The target is a carboxypeptidase regulatory-like domain protein.

Target sequence: MAKTWLFAALLAFAFVGGCLNQEVSSEKGFLEGKVTIGPICPVERPDVPCPVPPEAYEARKVLVYAADKTNLVAEVHIDNSTGMYQTQLSPGVYVVDVTHSGVGGARSLPAQVTVESNKTVILDIDVDTGIR

Starting nanobody (both chains numbered sequentially): QVQLVESGGGLVQAGGSLRLSCAASRSISSINTVGWYRQAPGKQRELVADISMLDRADYADSVKGRFTIARDNAKNTAYLQMNSLKPEDTAVYYCNAYDTNSKDPDLWGQGTQVTVSS

Folding the sequences together gives this model.
Amino acid sequence: MAKTWLFAALLAFAFVGGCLNQEVSSEKGFLEGKVTIGPICPVERPDVPCPVPPEAYEARKVLVYAADKTNLVAEVHIDNSTGMYQTQLSPGVYVVDVTHSGVGGARSLPAQVTVESNKTVILDIDVDTGIR
Amino acid sequence: QVQLVESGGGLVQAGGSLRLSCAASRSISSINTVGWYRQAPGKQRELVADISMLDRADYADSVKGRFTIARDNAKNTAYLQMNSLKPEDTAVYYCNAYDTNSKDPDLWGQGTQVTVSS
């Protein structure tokens, strides 16, 4: 009876060499950030609100490509009330972009990020609509 | 950080072609965007074409179907193939790179003159 436990423990240790929870030896990390979109109105006034409409967020997704730059591994929805996005990713190098619409762009994208196990990469994205 | 050198400009007759090159001092595979702007005398500088790290190309409407942008990461060079040139394409063409890994991310070459005669 004790020997069978040792056998099971040895199998567990064999996988702990890479990590105890080994499909998690590449334990997930996180990519998150805030998408800001603007200007929305040609003229901004302090007493006339010009909020980002939910449709502006819904028109866009955060795109995550593998290091080969061709394999799309995630399409991440943007919360249409907060502009926040979040996803889990295996550790590795990725290229992050935002979907291209006919209006505006993000000059900082595409961008390379490195995701590490149990860590969060913050990548904020500013979409310039070009409205002036 | 990154230095950009344009070449391939010159004088050409309308309907002709030119190929501009932008050689970078380091790898362009991780630069966010490389492209060309142009400025004619008395006009504002305008985007002509750019190509992203993901090989997505964008063009000004005035050049779509006539100009093609490409990058060659092995040579650290971006190219602008300009076909069916018109006198209206006459300008100084500037290579631009946007590189968020640089202190000054918005980098410019010195420019190359393109003159299209009728």

All structures and binding outcomes here are computed predictions, and none has been measured.

Following Y to R at position 98 and D to T at position 106, the nanobody is predicted to bind more weakly. Both CDR3 residues originally engage the target's R107, Y98 by packing and D106 through a salt bridge. The variant has no reliable pose, but removing a negative charge and adding a positive one beside an arginine is a plausible cause.

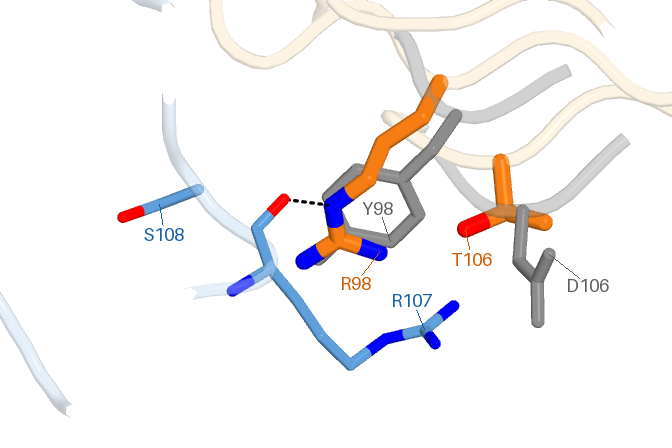
Y to R at position 98 and D to T at position 106 near target R107 and S108, with old side chains gray, new ones orange and target residues blue. The close-ups each come from a single predicted structure, whose polar contacts are dashed; the description keeps to bonds found in a majority of the models.

Combining S to R at position 29 with L to F at position 54 hinders predicted binding. In CDR1, the backbone of S29 hydrogen bonds to the target's K69, while L54 in CDR2 nestles against target Y65, K69, V95, D97 and P110. The new complex is uncertain, but arginine could repel the lysine and phenylalanine could crowd the leucine's site.

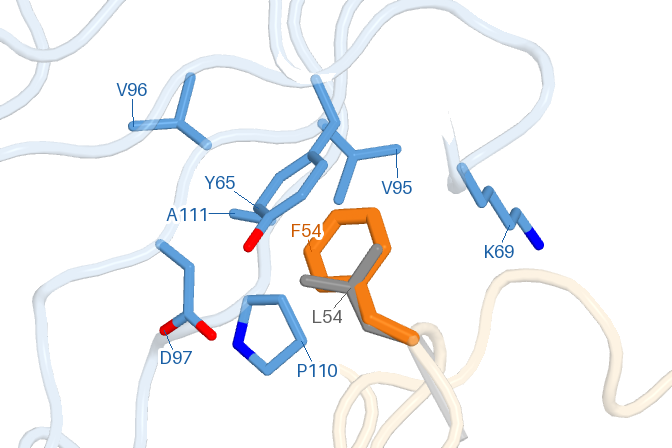
L to F at position 54, laid onto the earlier pose, with target Y65, K69, V95, D97 and P110.

Basically, S to K at position 29 with D to Y at position 106 pushes predicted binding downward. This again puts a positive charge near the target's K69, and it removes the acid that pairs with target R107. Either could hurt, and no dependable pose emerges to tell them apart.

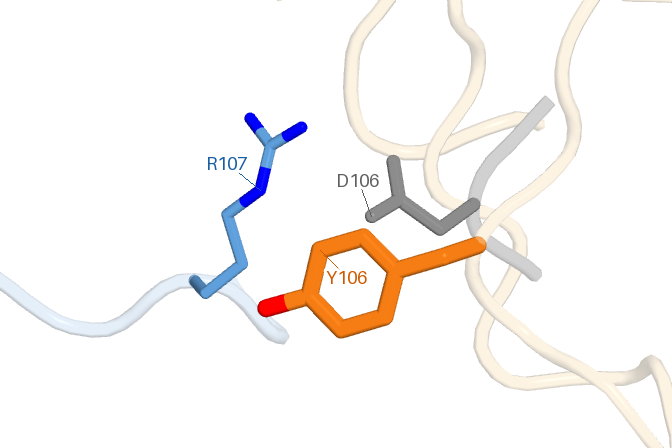
D to Y at position 106 beside target R107.

With T to I at position 33 and L to F at position 54, modelled binding is much weaker. T33 in CDR1 only grazes the target's L109, so a larger hydrophobic residue might seem useful, but the variant cannot be placed with confidence. Both variants with F54 lose ground, which casts suspicion on the ring without isolating it.

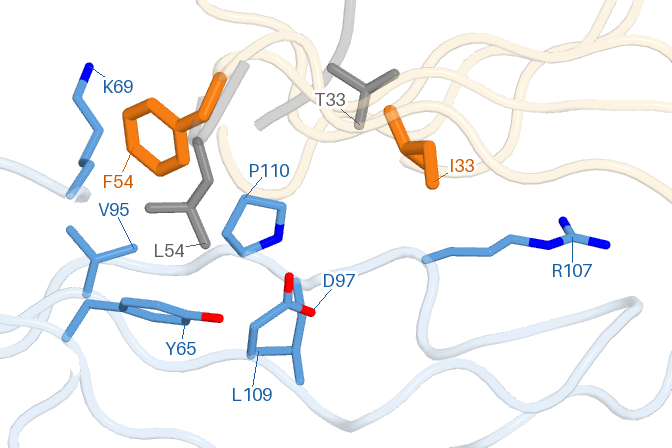
L to F at position 54 and T to I at position 33, with target residues including Y65, V95, L109 and P110.

Pairing T to L at position 33 with L to V at position 54 badly hinders predicted binding. Valine is shorter than leucine and may not reach across the target surface from Y65 to P110. Extra bulk near target L109 could also be responsible, and the pose is too uncertain to say.

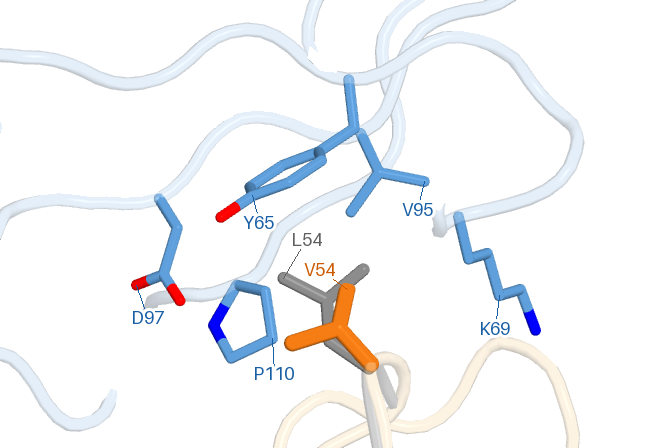
L to V at position 54 with target Y65, K69, V95, D97 and P110.

S to N at position 30 with A to T at position 57 pushes predicted binding upward. S30 in CDR1 has no consistent target contact, whereas the longer N30 hydrogen bonds to the target's K69 and Q112, as an amide is well suited to do. Position 57 in CDR2 makes no lasting contact either way, so N30 is the likelier contributor, though it is not tested alone. Both mutations carry forward in the best design so far.

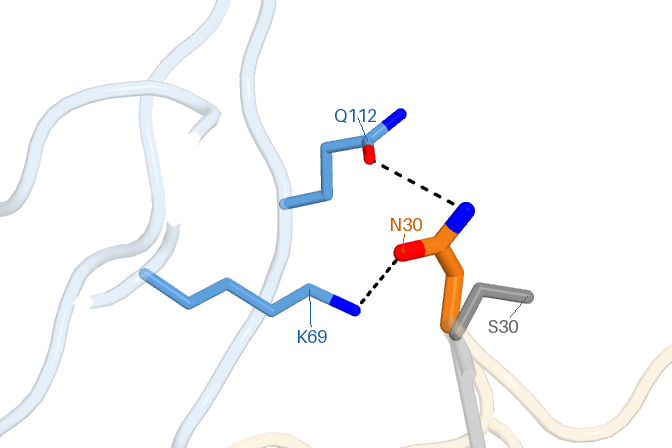
S to N at position 30 with target K69 and Q112.

After S to V at position 52 and Y to D at position 98, the nanobody is expected to bind much more weakly than the best design so far. The small S52 in CDR2 rests on the target's P110, where a branched valine may not fit. Aspartate could in principle pair with target R107, but it gives up the ring that lies against that arginine. No trustworthy pose shows such a pairing.

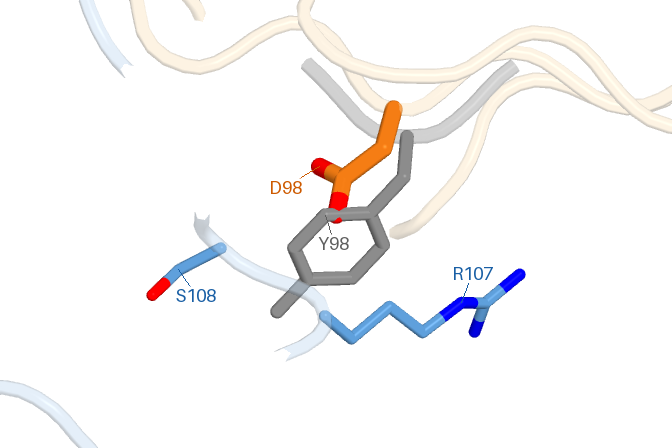
Y to D at position 98, laid onto the earlier pose, with target R107 and S108.

Changing N to R at position 30 and Y to L at position 98 severely hinders modelled binding. Arginine replaces the amide that bonds to target K69 and Q112 with a positive charge, and leucine cannot offer target R107 a flat aromatic face. Both explanations are inferences, since the binding geometry is unresolved.

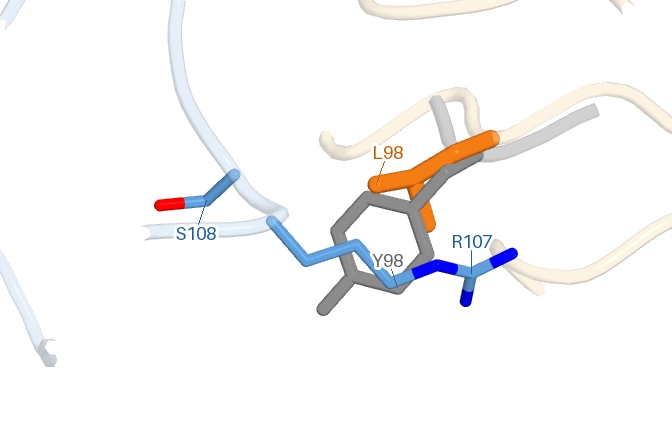
Y to L at position 98 with target R107 and S108.

Together, S to H at position 29, R to E at position 56 and T to S at position 100 push predicted binding far downward. R56 in CDR2 forms a salt bridge with the target's D97, so glutamate would put like charges together. The other mutations alter the residue next to target K69 and trim the CDR3 threonine resting on target S108. With no reliable pose, the blame cannot be divided.

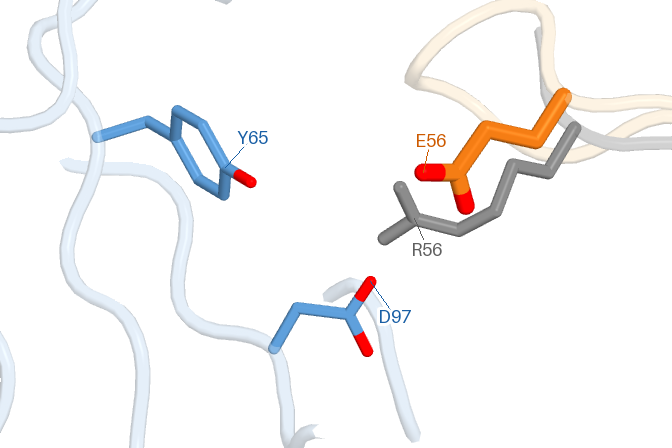
R to E at position 56 with target Y65 and D97.

Following N to S at position 30, T to S at position 33 and T to F at position 100, predicted binding is weaker. S30 loses the hydrogen bonds to target K69 and Q112 and only brushes Q112, while S33 loses the faint contact with target L109. F100 still lies against target S108, as threonine does. The lost hydrogen bonds are the most visible cost.

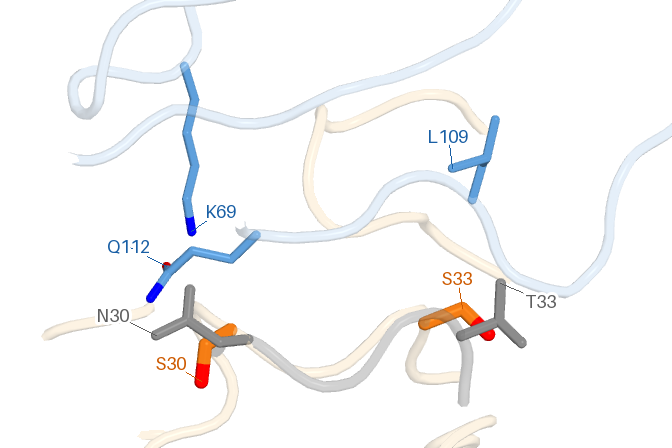
N to S at position 30 and T to S at position 33 with target K69, L109 and Q112.

For this binder, T to S at position 33 with L to W at position 54 greatly hinders predicted binding. The variant has no convincing pose. The previous variant keeps one while carrying S33, so I suspect the tryptophan, which may be too large for the space by target Y65, V95 and P110.

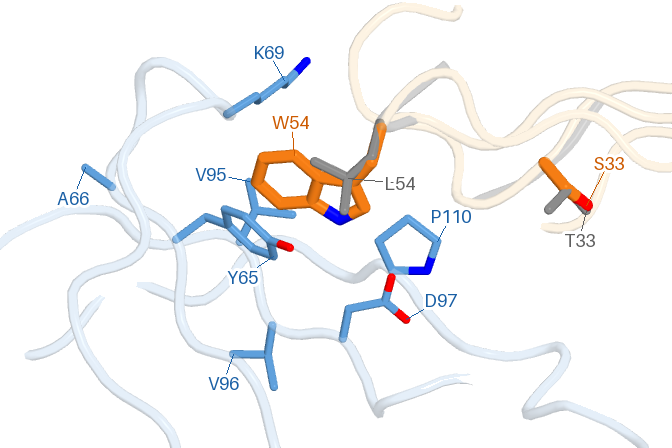
L to W at position 54 and T to S at position 33, laid onto the earlier pose, with target residues including Y65, K69, V95 and P110.

S to N at position 29 with Y to D at position 98 sends expected binding sharply downward, and leaves the pose uncertain. S29 reaches the target's K69 through its backbone, which asparagine could in principle also do. That points tentatively to the loss of tyrosine packing on target R107, shared with the earlier D98 variant.

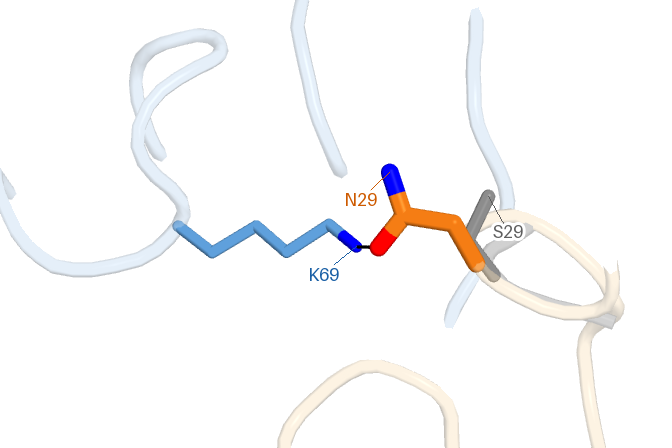
S to N at position 29 beside target K69.

With N to L at position 32, S to Q at position 52 and D to N at position 106, the nanobody is predicted to bind far more weakly. N32 in CDR1 hydrogen bonds to the backbone of target S108 and P110, which a leucine side chain cannot do. Glutamine adds bulk against P110, and N106 lacks the charge to pair with target R107. Any of these could explain why no clear pose is found.

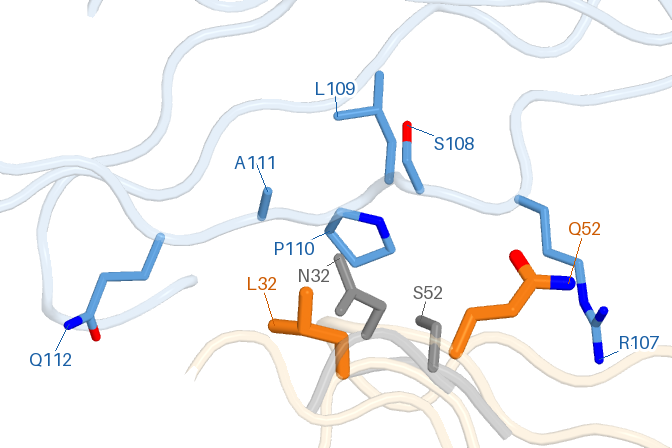
N to L at position 32 and S to Q at position 52, laid onto the earlier pose, with target residues R107 through Q112.

Combining S to A at position 29 with D to Y at position 106 hinders computed binding. A29 keeps the backbone hydrogen bond to the target's K69, so that bond does not need serine. Y106 packs against and hydrogen bonds to target R107, and the binder's N30 gains packing on target Q112. These contacts apparently do not make up for the lost salt bridge.

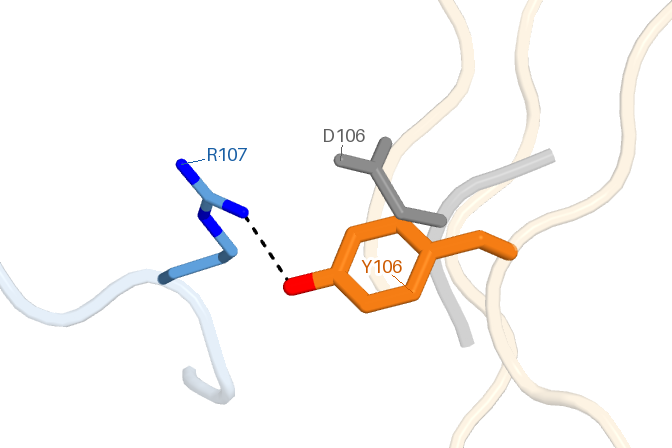
D to Y at position 106 with target R107.

Basically, S to E at position 29 with N to Q at position 101 pushes predicted binding upward. E29 keeps the backbone hydrogen bond to the target's K69 and adds a salt bridge to it. Position 101 in CDR3 has no persistent target contact before or after, so the charge pair is the natural, though unproven, explanation. This variant becomes the best design so far.

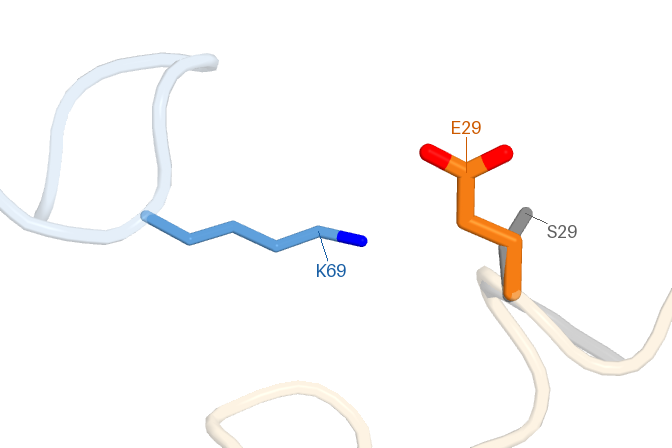
S to E at position 29 with target K69.

Following N to D at position 32 and M to Q at position 53, modelled binding is much weaker. Aspartate lacks the amide NH that asparagine can donate to the target backbone around S108 and P110. Glutamine puts a polar group where M53 in CDR2 lies across target K69, V95, P110 and A111, a largely nonpolar surface. The variant gives no firm pose to check either idea.

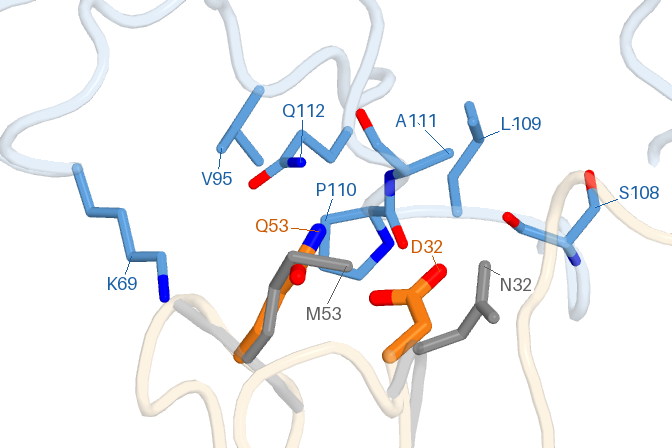
M to Q at position 53 and N to D at position 32, laid onto the earlier pose, with target residues including V95, S108, P110 and A111.

N to S at position 30 with L to I at position 54 strongly hinders predicted binding. S30 gives up the contacts with target K69 and Q112. I54 still touches target K69, V95 and P110 but loses Y65 and D97, suggesting that shape matters here as well as hydrophobicity. New contacts, from binder L47 to target V103 and from binder D58 to target H100, do not rescue the variant.

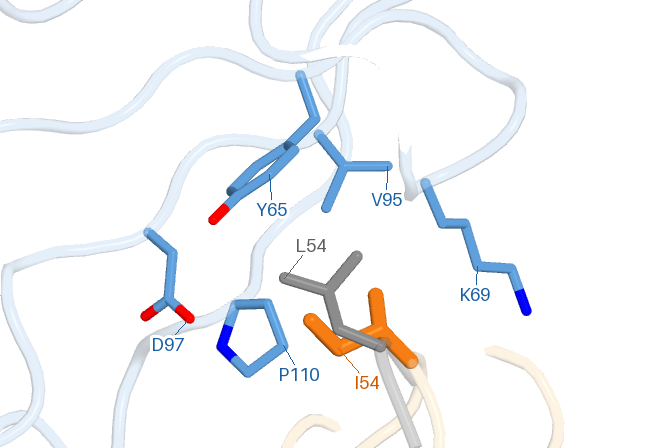
L to I at position 54 with target Y65, K69, V95, D97 and P110.

R to T at position 56, S to R at position 102 and K to D at position 103 together push predicted binding upward. By this stage R56 has a salt bridge to the target's D97 and also hydrogen bonds to and packs against target H100. T56 keeps none of this, and binder positions 102 and 103 in CDR3 make no stable target contact before or after. The contacts do not explain the gain, but the salt bridge is evidently dispensable in this combination. All three mutations are kept.

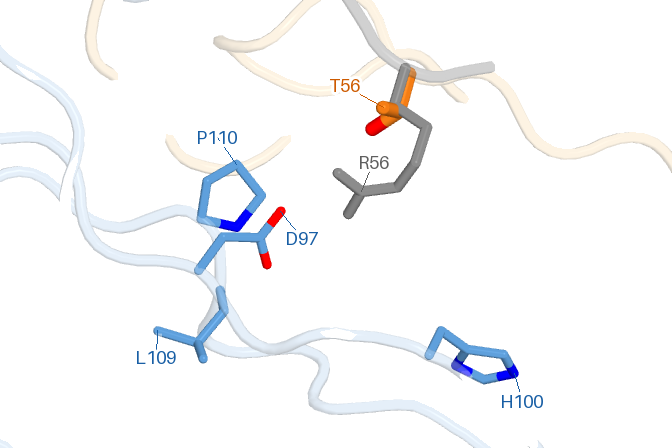
R to T at position 56 with target D97, H100, L109 and P110.

That variant is the best overall. It is predicted to bind far better than the starting nanobody, with moderate confidence in the modelled interface, and it carries E29, N30, T56, T57, Q101, R102 and D103.

Final sequence: QVQLVESGGGLVQAGGSLRLSCAASRSIENINTVGWYRQAPGKQRELVADISMLDTTDYADSVKGRFTIARDNAKNTAYLQMNSLKPEDTAVYYCNAYDTQRDDPDLWGQGTQVTVSS

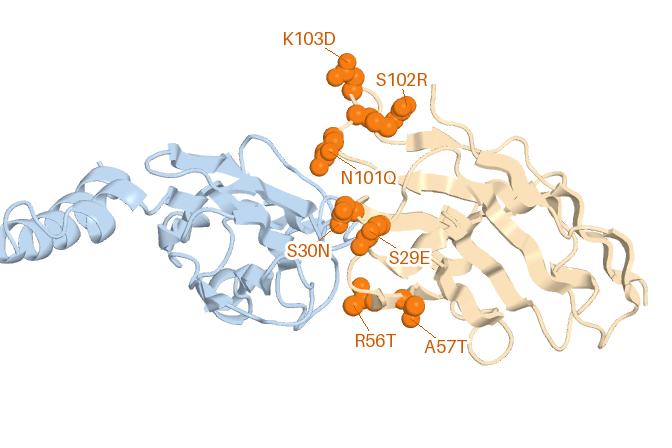
The whole final complex, with the target pale blue, the binder pale orange and side chains that differ from the start as orange spheres.

So what does this target want? Mutations always come in groups here, so each preference is an inference. Around the target's K69 and Q112, the predictions favor glutamate at binder position 29 and asparagine at 30, and disfavor positive residues at either. Along the target loop from S108 to P110, they favor keeping N32 for its hydrogen bonds to the backbone, a small S52 against P110, and T100 against S108. No variant that replaces T33 improves.

On the patch around target V95 and P110, the predictions favor the hydrophobic M53 and L54. Every variant with a larger, smaller or differently branched residue at 54 fares worse. At target R107, they favor the aromatic Y98 and the acidic D106, joined in the final model by hydrogen bonds from the binder's framework Y37 and CDR3 N96. Position 56 can do without its salt bridge to target D97, although the variant with an acid there fares much worse. Overall, the predictions favor preserving the central packing and the contacts to R107 while adding complementary polar groups near K69.